# Side-chain swaps in a minibinder against a CopC domain-containing protein

The starting design is a 78-residue minibinder whose two helices rest against strands and loops of a CopC domain-containing protein from Alphaproteobacteria. All structures and binding effects here are predictions from modelled interfaces, not measurements.

Target sequence: MSLINSPFDLRIPAAALLLSLGLVSPAFAQANLVSATPAVNGMAMPAPTELRLKFSEGIELKFTKVKVTGPGKKAIETGPAKLDPSDNTLLIVPLTAPLPDGIYTVDWQAVSIDGHKTKGSYGFDSMQ

Starting binder: QLLFLEELKETMERIMKKMRKLMAAIKKRIKEIEEELEEEEEEEEELEEEEENLEERLERIENMYREMEFYYKMLFNQ

Structure prediction before any mutation:
């Protein structure tokens, strides 16, 4: 008869196995930026007509914010953001005018479908 | 005499000029960040990350410029 003197002798491997198999998965669904068009820290040539931000999770458009800052720290006007109709992880931000040559910063805020708020910032360069 | 070569030369000159302007804009932003960090601003970690990313972008464009300049000189300054 095997006596259980320590809770870690036989039980820990089973708990670690369950966690590794994902059978009891803690739900930590955060919407992180996975990729963008133009690329994060990349260069676009020619200048884009829209920004595409791909997230790791589905996001809630209602709570999404995107701010684009261009040369001279000038705010760049964007059209209304939207999600791709078939992919709620893909945020599309139309640009209302051609981008002048220079450096850009994109500041974003997202809320995953599970309610977790995330934010981030990235840059890209654009040349016509 | 060769119209293609003249168009290529003008295109390379235009792109190189744009790259110089882009590099200058990046260097200006880096300098601004360094001044902001000296003022002990709350955003120190975010500014340091932005600066690191700008330095990477600058290096990439400098390498592209150096390559284009090399070929430009080889084709048109010989």
């Amino acid at each position: 008869m095997s006596l259980i003197n320590s809770p870690f002798d036989l039980r820990i491997p089973a708990a670690a196995l369950l966690l590794s198999l994902g059978l009891v998965s803690p739900a930590f669904a955060q919407a992180n930026l996975v990729s963008a068009t133009p690329a994060v820290n990349g260069m676009a040539m020619p200048a884009p007509t829209e920004l595409r931000l791909k997230f790791s999770e589905g996001i809630e458009l209602k709570f999404t914010k995107v701010k684009v800052t261009g040369p001279g720290k000038k705010a760049i006007e964007t059209g209304p953001a939207k999600l791709d109709p078939s992919d709620n992880t893909l945020l599309i931000v139309p640009l209302t005018a051609p981008l002048p040559d220079g450096i850009y910063t994109v500041d974003w805020q997202a809320v995953s479908i599970d309610g977790h708020k995330t934010k981030g910032s990235y840059g890209f360069d654009s040349m016509q | 005499q060769l119209l293609f070569l003249e168009e290529l030369k003008e295109t390379m000159e235009r792109i190189m000029k744009k790259m110089r302007k882009l590099m200058a804009a990046i260097k200006k932003r880096i300098k601004e960040i360094e001044e902001e960090l000296e003022e002990e601003e709350e955003e120190e970690e975010e500014l340091e990350e932005e600066e690191e990313n700008l330095e990477e972008r600058l290096e990439r464009i400098e390498n592209m410029y150096r390559e284009m300049e090399f070929y430009y000189k080889m084709l048109f300054n010989q």

On the binder's first helix, Ile15, Leu22 and Ile26 lie against the target's Met45, Met127 and Ile103, respectively, while Lys18 pairs with the target's Asp101. On the second, Asn53, Arg57 and Arg60 gather around the target's Asn41, and Met64 meets the target's Met43.

Each variant is built on the running best, initially the starting design, and compared with it.

## Glutamate in place of Arg57

Q: The binder's Arg57 lies against the target's Asn41, Gly123 and Phe124, hydrogen-bonds to the Phe124 backbone and forms a salt bridge with Asp125. Is glutamate worth having here?

A: Probably not; binding is predicted to fall, and the swap is dropped. The variant cannot be placed reliably. Glutamate likely loses the hydrogen bond and brings negative charge toward Asp125.

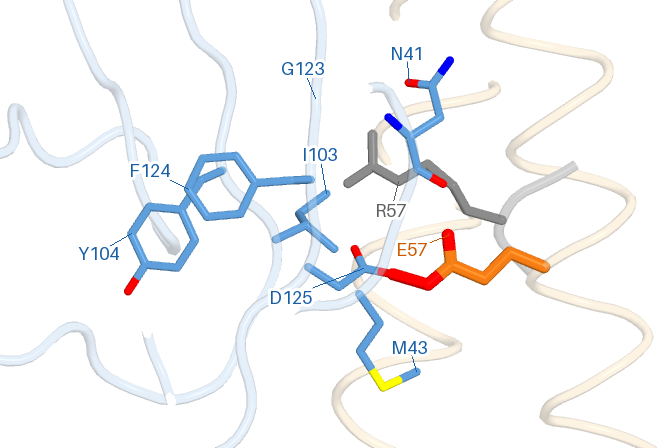
Glutamate in place of Arg57 near the target's Asn41, Phe124 and Asp125, with the old side chain gray, the new one orange and target residues blue. Each close-up shows one of several predicted models, with close polar atoms joined by dashes; the text counts only contacts that most of the models share.

## Threonine in place of Glu50

Q: The binder's Glu50 only grazes the target's Thr105. Would threonine improve affinity?

A: No, predicted affinity drops, so Glu50 stays. The binder's position becomes uncertain, which so faint a contact does not explain. Threonine's branched side chain may suit the helix less well.

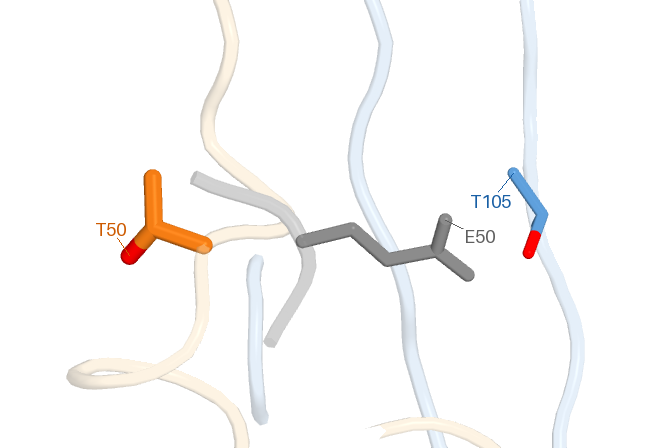
Threonine in place of Glu50, with the target's Thr105.

## Glycine in place of Asn53

Q: The binder's Asn53 rests on the target's Asn41 and hydrogen-bonds to it. In the model, does glycine tighten or loosen the complex?

A: It tightens the modelled complex greatly, and this variant becomes the running best. Gly53 just brushes Asn41, while the binder's Lys18 gains a hydrogen bond to the target's Gln128 backbone. Removing the side chain may let the helices settle better, outweighing the lost bond.

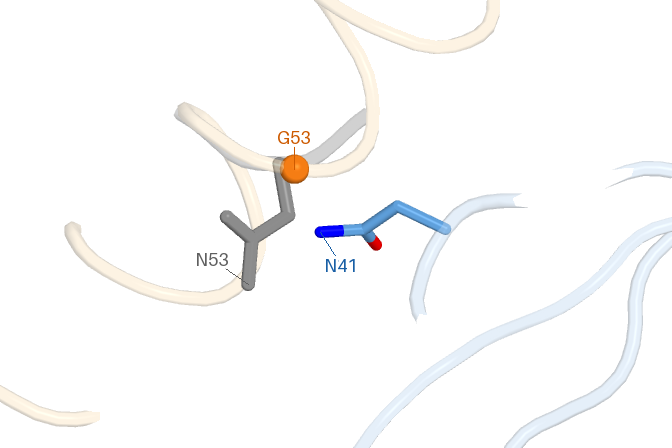
Glycine in place of Asn53, with the target's Asn41.

## Methionine in place of Leu22, aspartate in place of Glu32

Q: The binder's Leu22 nestles against the target's Gly102, Asp125 and Met127, and in the running best Glu32 forms a salt bridge with the target's Lys73. Are methionine and aspartate, respectively, likely to strengthen binding?

A: No, a large weakening is predicted, and neither is kept. No dependable binding position emerges. Flexible methionine may fit less snugly, or shorter aspartate may miss Lys73; their effects cannot be separated.

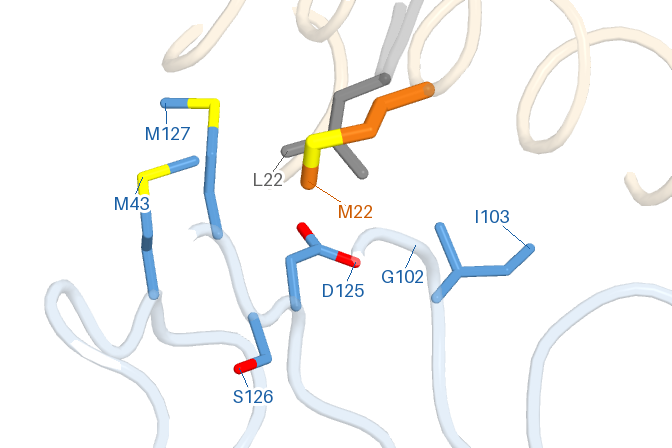
Methionine in place of Leu22, with the target's Gly102, Asp125 and Met127.

## Serine in place of Glu32

Q: Is binding preserved, improved or reduced with serine alone in place of the binder's Glu32, the partner of the target's Lys73?

A: Sharply reduced, the model predicts, so Glu32 remains. Serine makes no lasting target contact. Glutamate's charge and reach probably help offset Lys73, which also lies near the binder's positive Arg29.

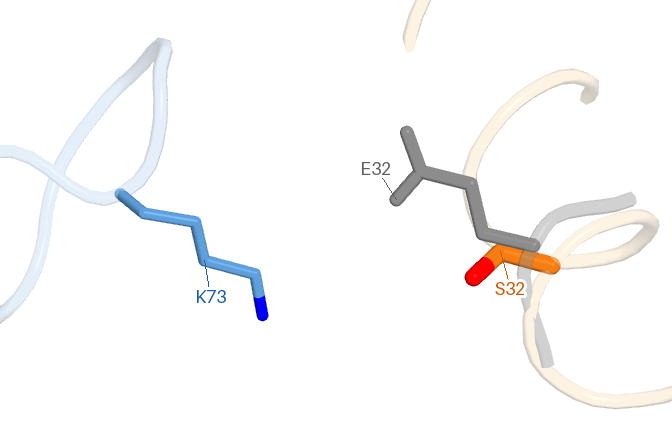
Serine in place of Glu32, with the target's Lys73.

## Phenylalanine in place of Leu22, lysine in place of Arg57

Q: The binder's Leu22 and Arg57 both touch the target's Asp125, with Arg57 also bonding to the target's Phe124 backbone. Are phenylalanine at 22 and lysine at 57 worthwhile?

A: Probably not; binding is predicted to fall steeply, and both are discarded. The model cannot seat the binder with confidence. The ring may crowd leucine's site, or lysine, though positive, may lack the hydrogen-bonding geometry of arginine's flat tip.

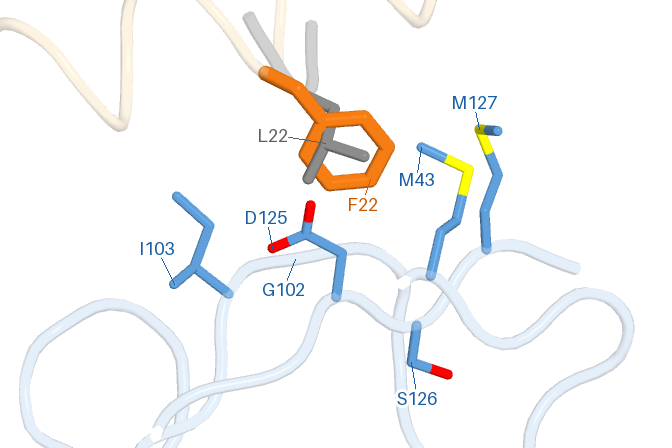
Phenylalanine in place of Leu22, with the target's Gly102, Asp125 and Met127.

## Tyrosine in place of both Lys18 and Arg57

Q: The binder's Lys18 touches the target's Met127, pairs with Asp101 and bonds to the Gln128 backbone, while Arg57 pairs with the target's Asp125. Would tyrosine at both positions improve affinity?

A: No, predicted affinity plunges, and neither swap stays. The arrangement of the complex is uncertain. Uncharged rings cannot form either salt bridge, a plausible cause, though neither swap can be singled out.

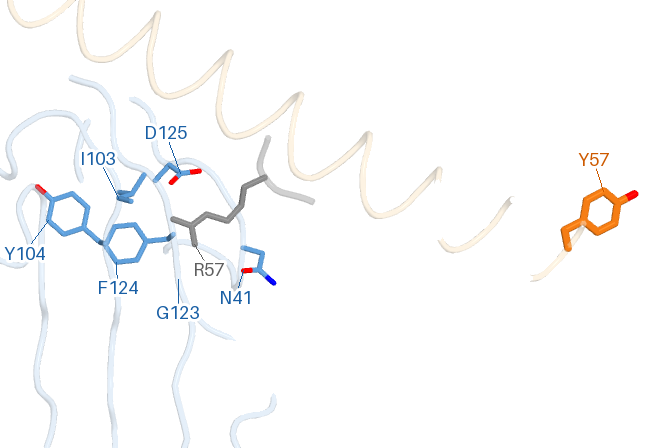
Tyrosine in place of Arg57, overlaid on the earlier design's pose, with the target's Asn41, Phe124 and Asp125.

## Leucine in place of Ile26

Q: The binder's Ile26 leans on the target's Ile103. Does leucine tighten or loosen the modelled complex?

A: It loosens the modelled complex, so Ile26 is retained. Leucine still meets Ile103, and the binder's Ala25 now does too, so the contacts leave the loss unexplained. Isoleucine's branching may simply fit better.

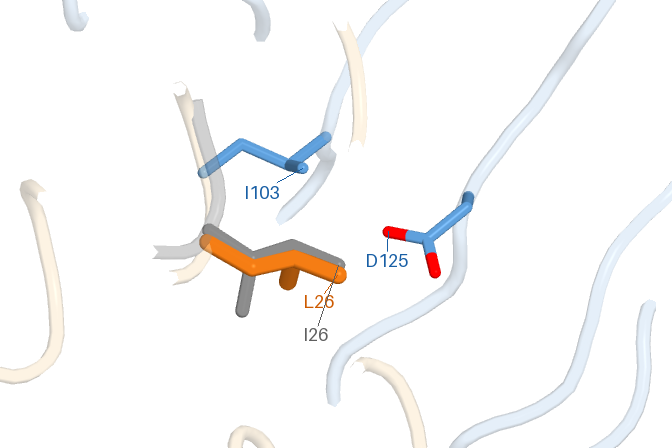
Leucine in place of Ile26, with the target's Ile103 and Asp125.

## Glycine in place of Ala25

Q: The binder's Ala25 skims the target's Ile103. Is glycine likely to strengthen binding?

A: No, it is predicted to be about neutral, and the running best stands. Glycine skims Ile103 too, suggesting that alanine's methyl group adds little in this design.

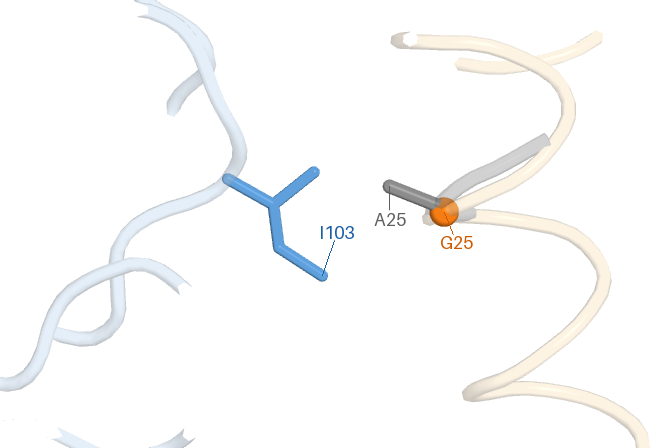
Glycine in place of Ala25, with the target's Ile103.

## Leucine in place of Met19, isoleucine in place of Glu56

Q: The binder's Met19 sits against the target's Met127, and Glu56 lightly touches the target's Asn41. Is binding preserved, improved or reduced with leucine and isoleucine, respectively?

A: Improved, by prediction, and both swaps join the running best. Leu19 keeps the Met127 contact, while Ile56 has no consistent target partner. The binder's Ala25 now rests on the target's Ile103, and Arg29 leaves it. The helix may have shifted favorably, but neither swap can claim the credit alone.

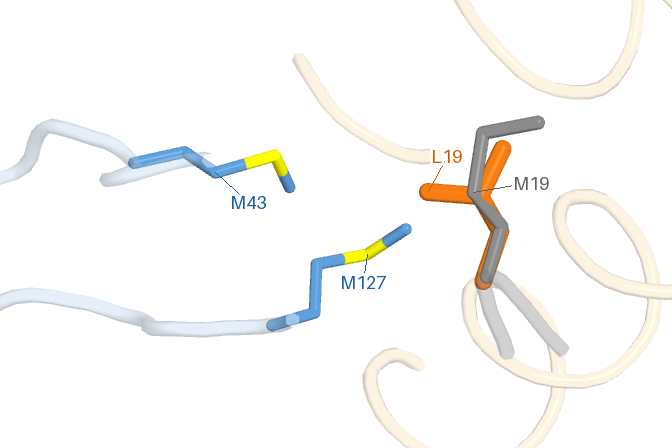
Leucine in place of Met19, with the target's Met43 and Met127.

## Isoleucine in place of Lys18

Q: The binder's Lys18 lies along the target's Asp101 and Met127, making a salt bridge to Asp101 and a hydrogen bond to the Gln128 backbone. Is isoleucine worth it?

A: Probably not; a large loss of binding is predicted, so Lys18 stays. Isoleucine still touches Asp101 and Met127, but both polar links vanish, and the binder's Leu22 loses Met127. Nonpolar contact apparently cannot replace lysine's charged tip.

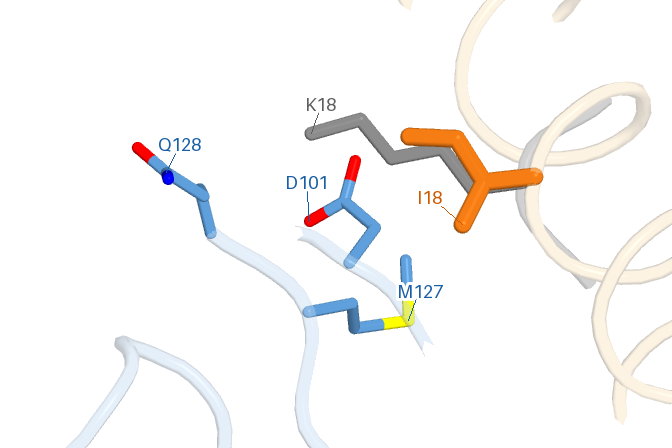
Isoleucine in place of Lys18, with the target's Asp101, Met127 and Gln128.

## Lysine in place of Arg60, arginine in place of Met64

Q: The binder's Arg60 hydrogen-bonds to the target's Asn41 backbone, and Met64 lies on the target's Met43. Would lysine and arginine, respectively, improve affinity?

A: No, predicted affinity declines, and both are set aside. Each keeps its predecessor's contact, but the binder's Glu32 loses its bridge to the target's Lys73. That loss may contribute, as may putting a charge against nonpolar Met43.

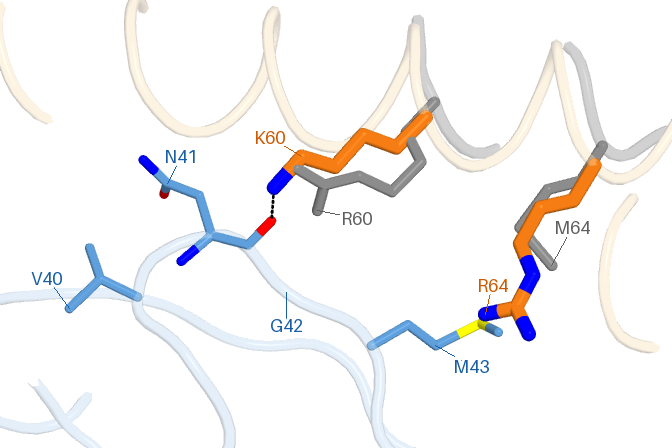
Lysine in place of Arg60 and arginine in place of Met64, with the target's Asn41 and Met43.

## Arginine in place of Lys18, aspartate in place of Arg29

Q: The binder's Lys18 links to the target's Asp101 and Gln128, while Arg29 sits near a like charge, the target's Lys73. Do arginine at 18 and aspartate at 29 tighten or loosen the modelled complex?

A: They loosen it greatly in the model, and neither is carried forward. No trustworthy pose results, although the charges look suitable. Arginine's broad tip may fit poorly, or aspartate may unsettle the helix.

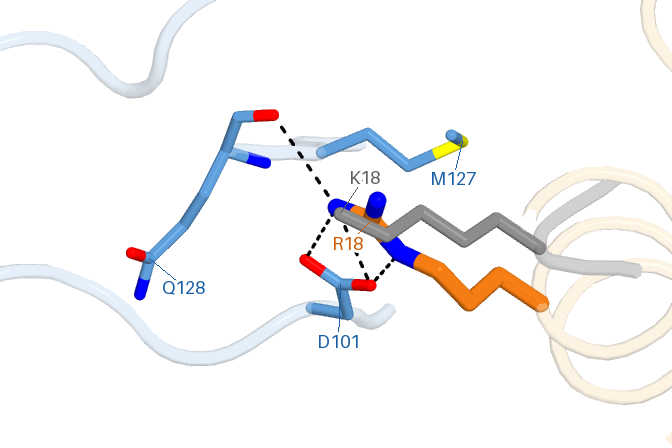
Arginine in place of Lys18, with the target's Asp101, Met127 and Gln128.

## Valine in place of Arg57, tyrosine in place of Met64

Q: The binder's Arg57 spans the target's Gly123 to Asp125, and Met64 touches the target's Met43. Are valine and tyrosine, respectively, likely to strengthen binding?

A: No, they are predicted to weaken it severely and are dropped. The binder's placement is again doubtful. Valine lacks arginine's reach and charge, though tyrosine's bulk could also contribute.

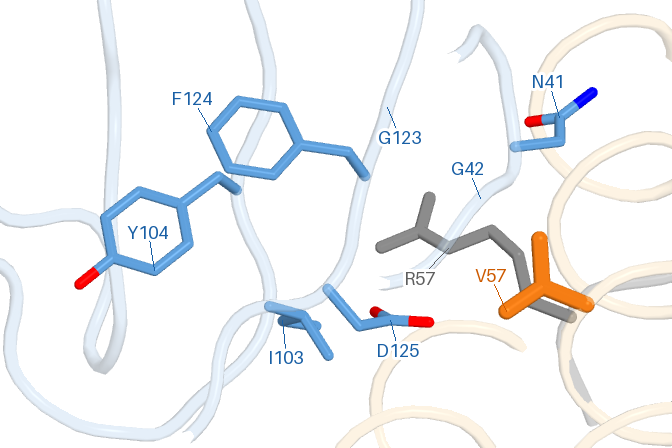
Valine in place of Arg57, overlaid on the earlier design's pose, with the target's Gly123, Phe124 and Asp125.

## Aspartate in place of Glu50

Q: The binder's Glu50 makes glancing contact with the target's Thr105. Is binding preserved, improved or reduced with aspartate?

A: Greatly reduced, in the prediction, so Glu50 remains. Aspartate has no stable target contact, and the binder's Glu49 now hydrogen-bonds to Thr105. The contacts hardly explain the drop, but aspartate, like threonine, is shorter and less helix-friendly than glutamate.

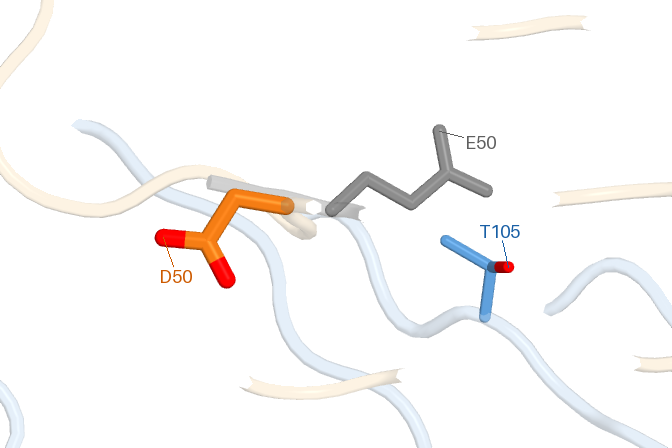
Aspartate in place of Glu50, with the target's Thr105.

## Asparagine in place of Glu40

Q: Glu40, in the binder's loop, has no regular contact with the target. Is asparagine worth having there?

A: Probably, yes. A gain in binding is predicted, and this becomes the running best. Asn40 also stays clear of the target, so contacts offer no explanation. It may ease the turn or reduce repulsion among neighboring glutamates.

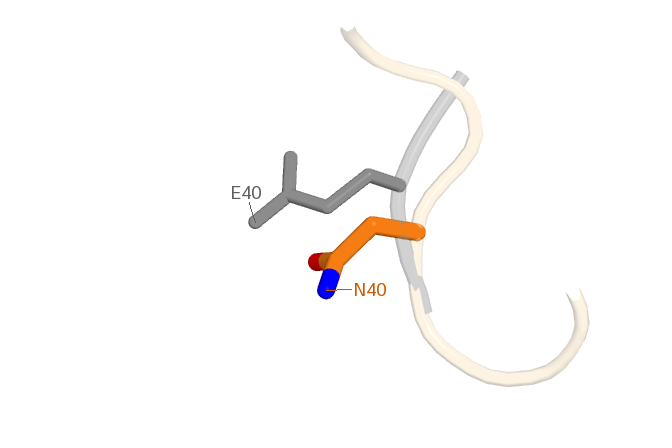
Asparagine in place of Glu40, with no target residue near enough to draw.

## Glutamate in place of Lys27, glutamine in place of Glu62

Q: Neither Lys27 nor Glu62 of the binder holds a contact with the target. Would glutamate and glutamine, respectively, improve affinity?

A: No, predicted affinity is roughly steady, and neither is adopted. Neither new residue engages the target. The binder's Ile61 gains the target's Met43, while Lys18 loses its Gln128 bond and Leu22 its Asp125 contact; these shifts may offset one another.

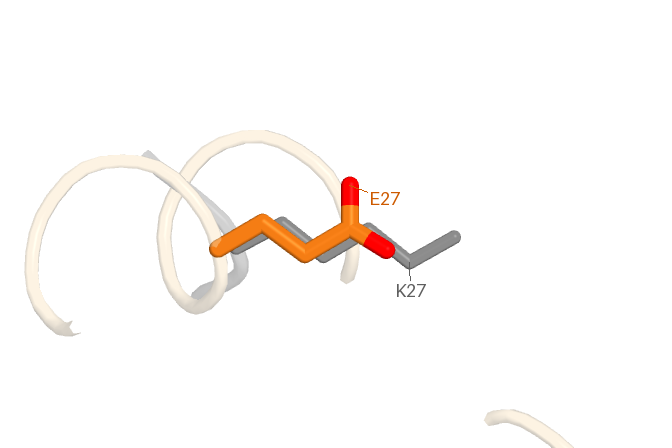
Glutamate in place of Lys27, with no target residue near enough to draw.

## What this target wants from a binder

The overall best carries leucine in place of Met19, asparagine in place of Glu40, glycine in place of Asn53 and isoleucine in place of Glu56. Its interface is modelled confidently, and it is predicted to bind far better than the starting design.

Its sequence: QLLFLEELKETMERIMKKLRKLMAAIKKRIKEIEEELEENEEEEEELEEEEEGLEIRLERIENMYREMEFYYKMLFNQ

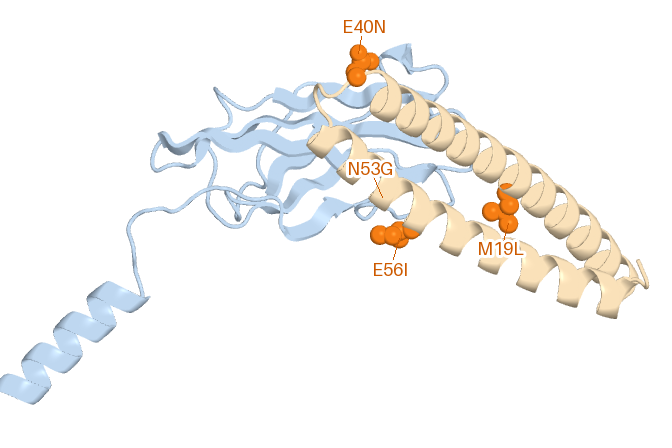
The whole final complex, with the target pale blue, the binder pale orange and side chains that differ from the start as orange spheres.

The predictions favor two positive anchors on the binder: lysine at 18 for the target's Asp101 and Gln128 backbone, and arginine at 57 for its Asp125 and Phe124 backbone. Around them, they favor nonpolar side chains, with Leu19 and Leu22 on the target's Met127, Ile26 on its Ile103, Ile15 on its Met45 and Met64 on its Met43. Near the target's Asn41, they favor glycine over asparagine at binder position 53, with Arg60 supplying a backbone hydrogen bond.

They also favor asparagine in the binder's loop and glutamate at 32 and 50, although the final model does not show Glu32 bridging to the target's Lys73. They argue against removing either anchor's charge, shortening those glutamates, or assuming that similar side chains are interchangeable.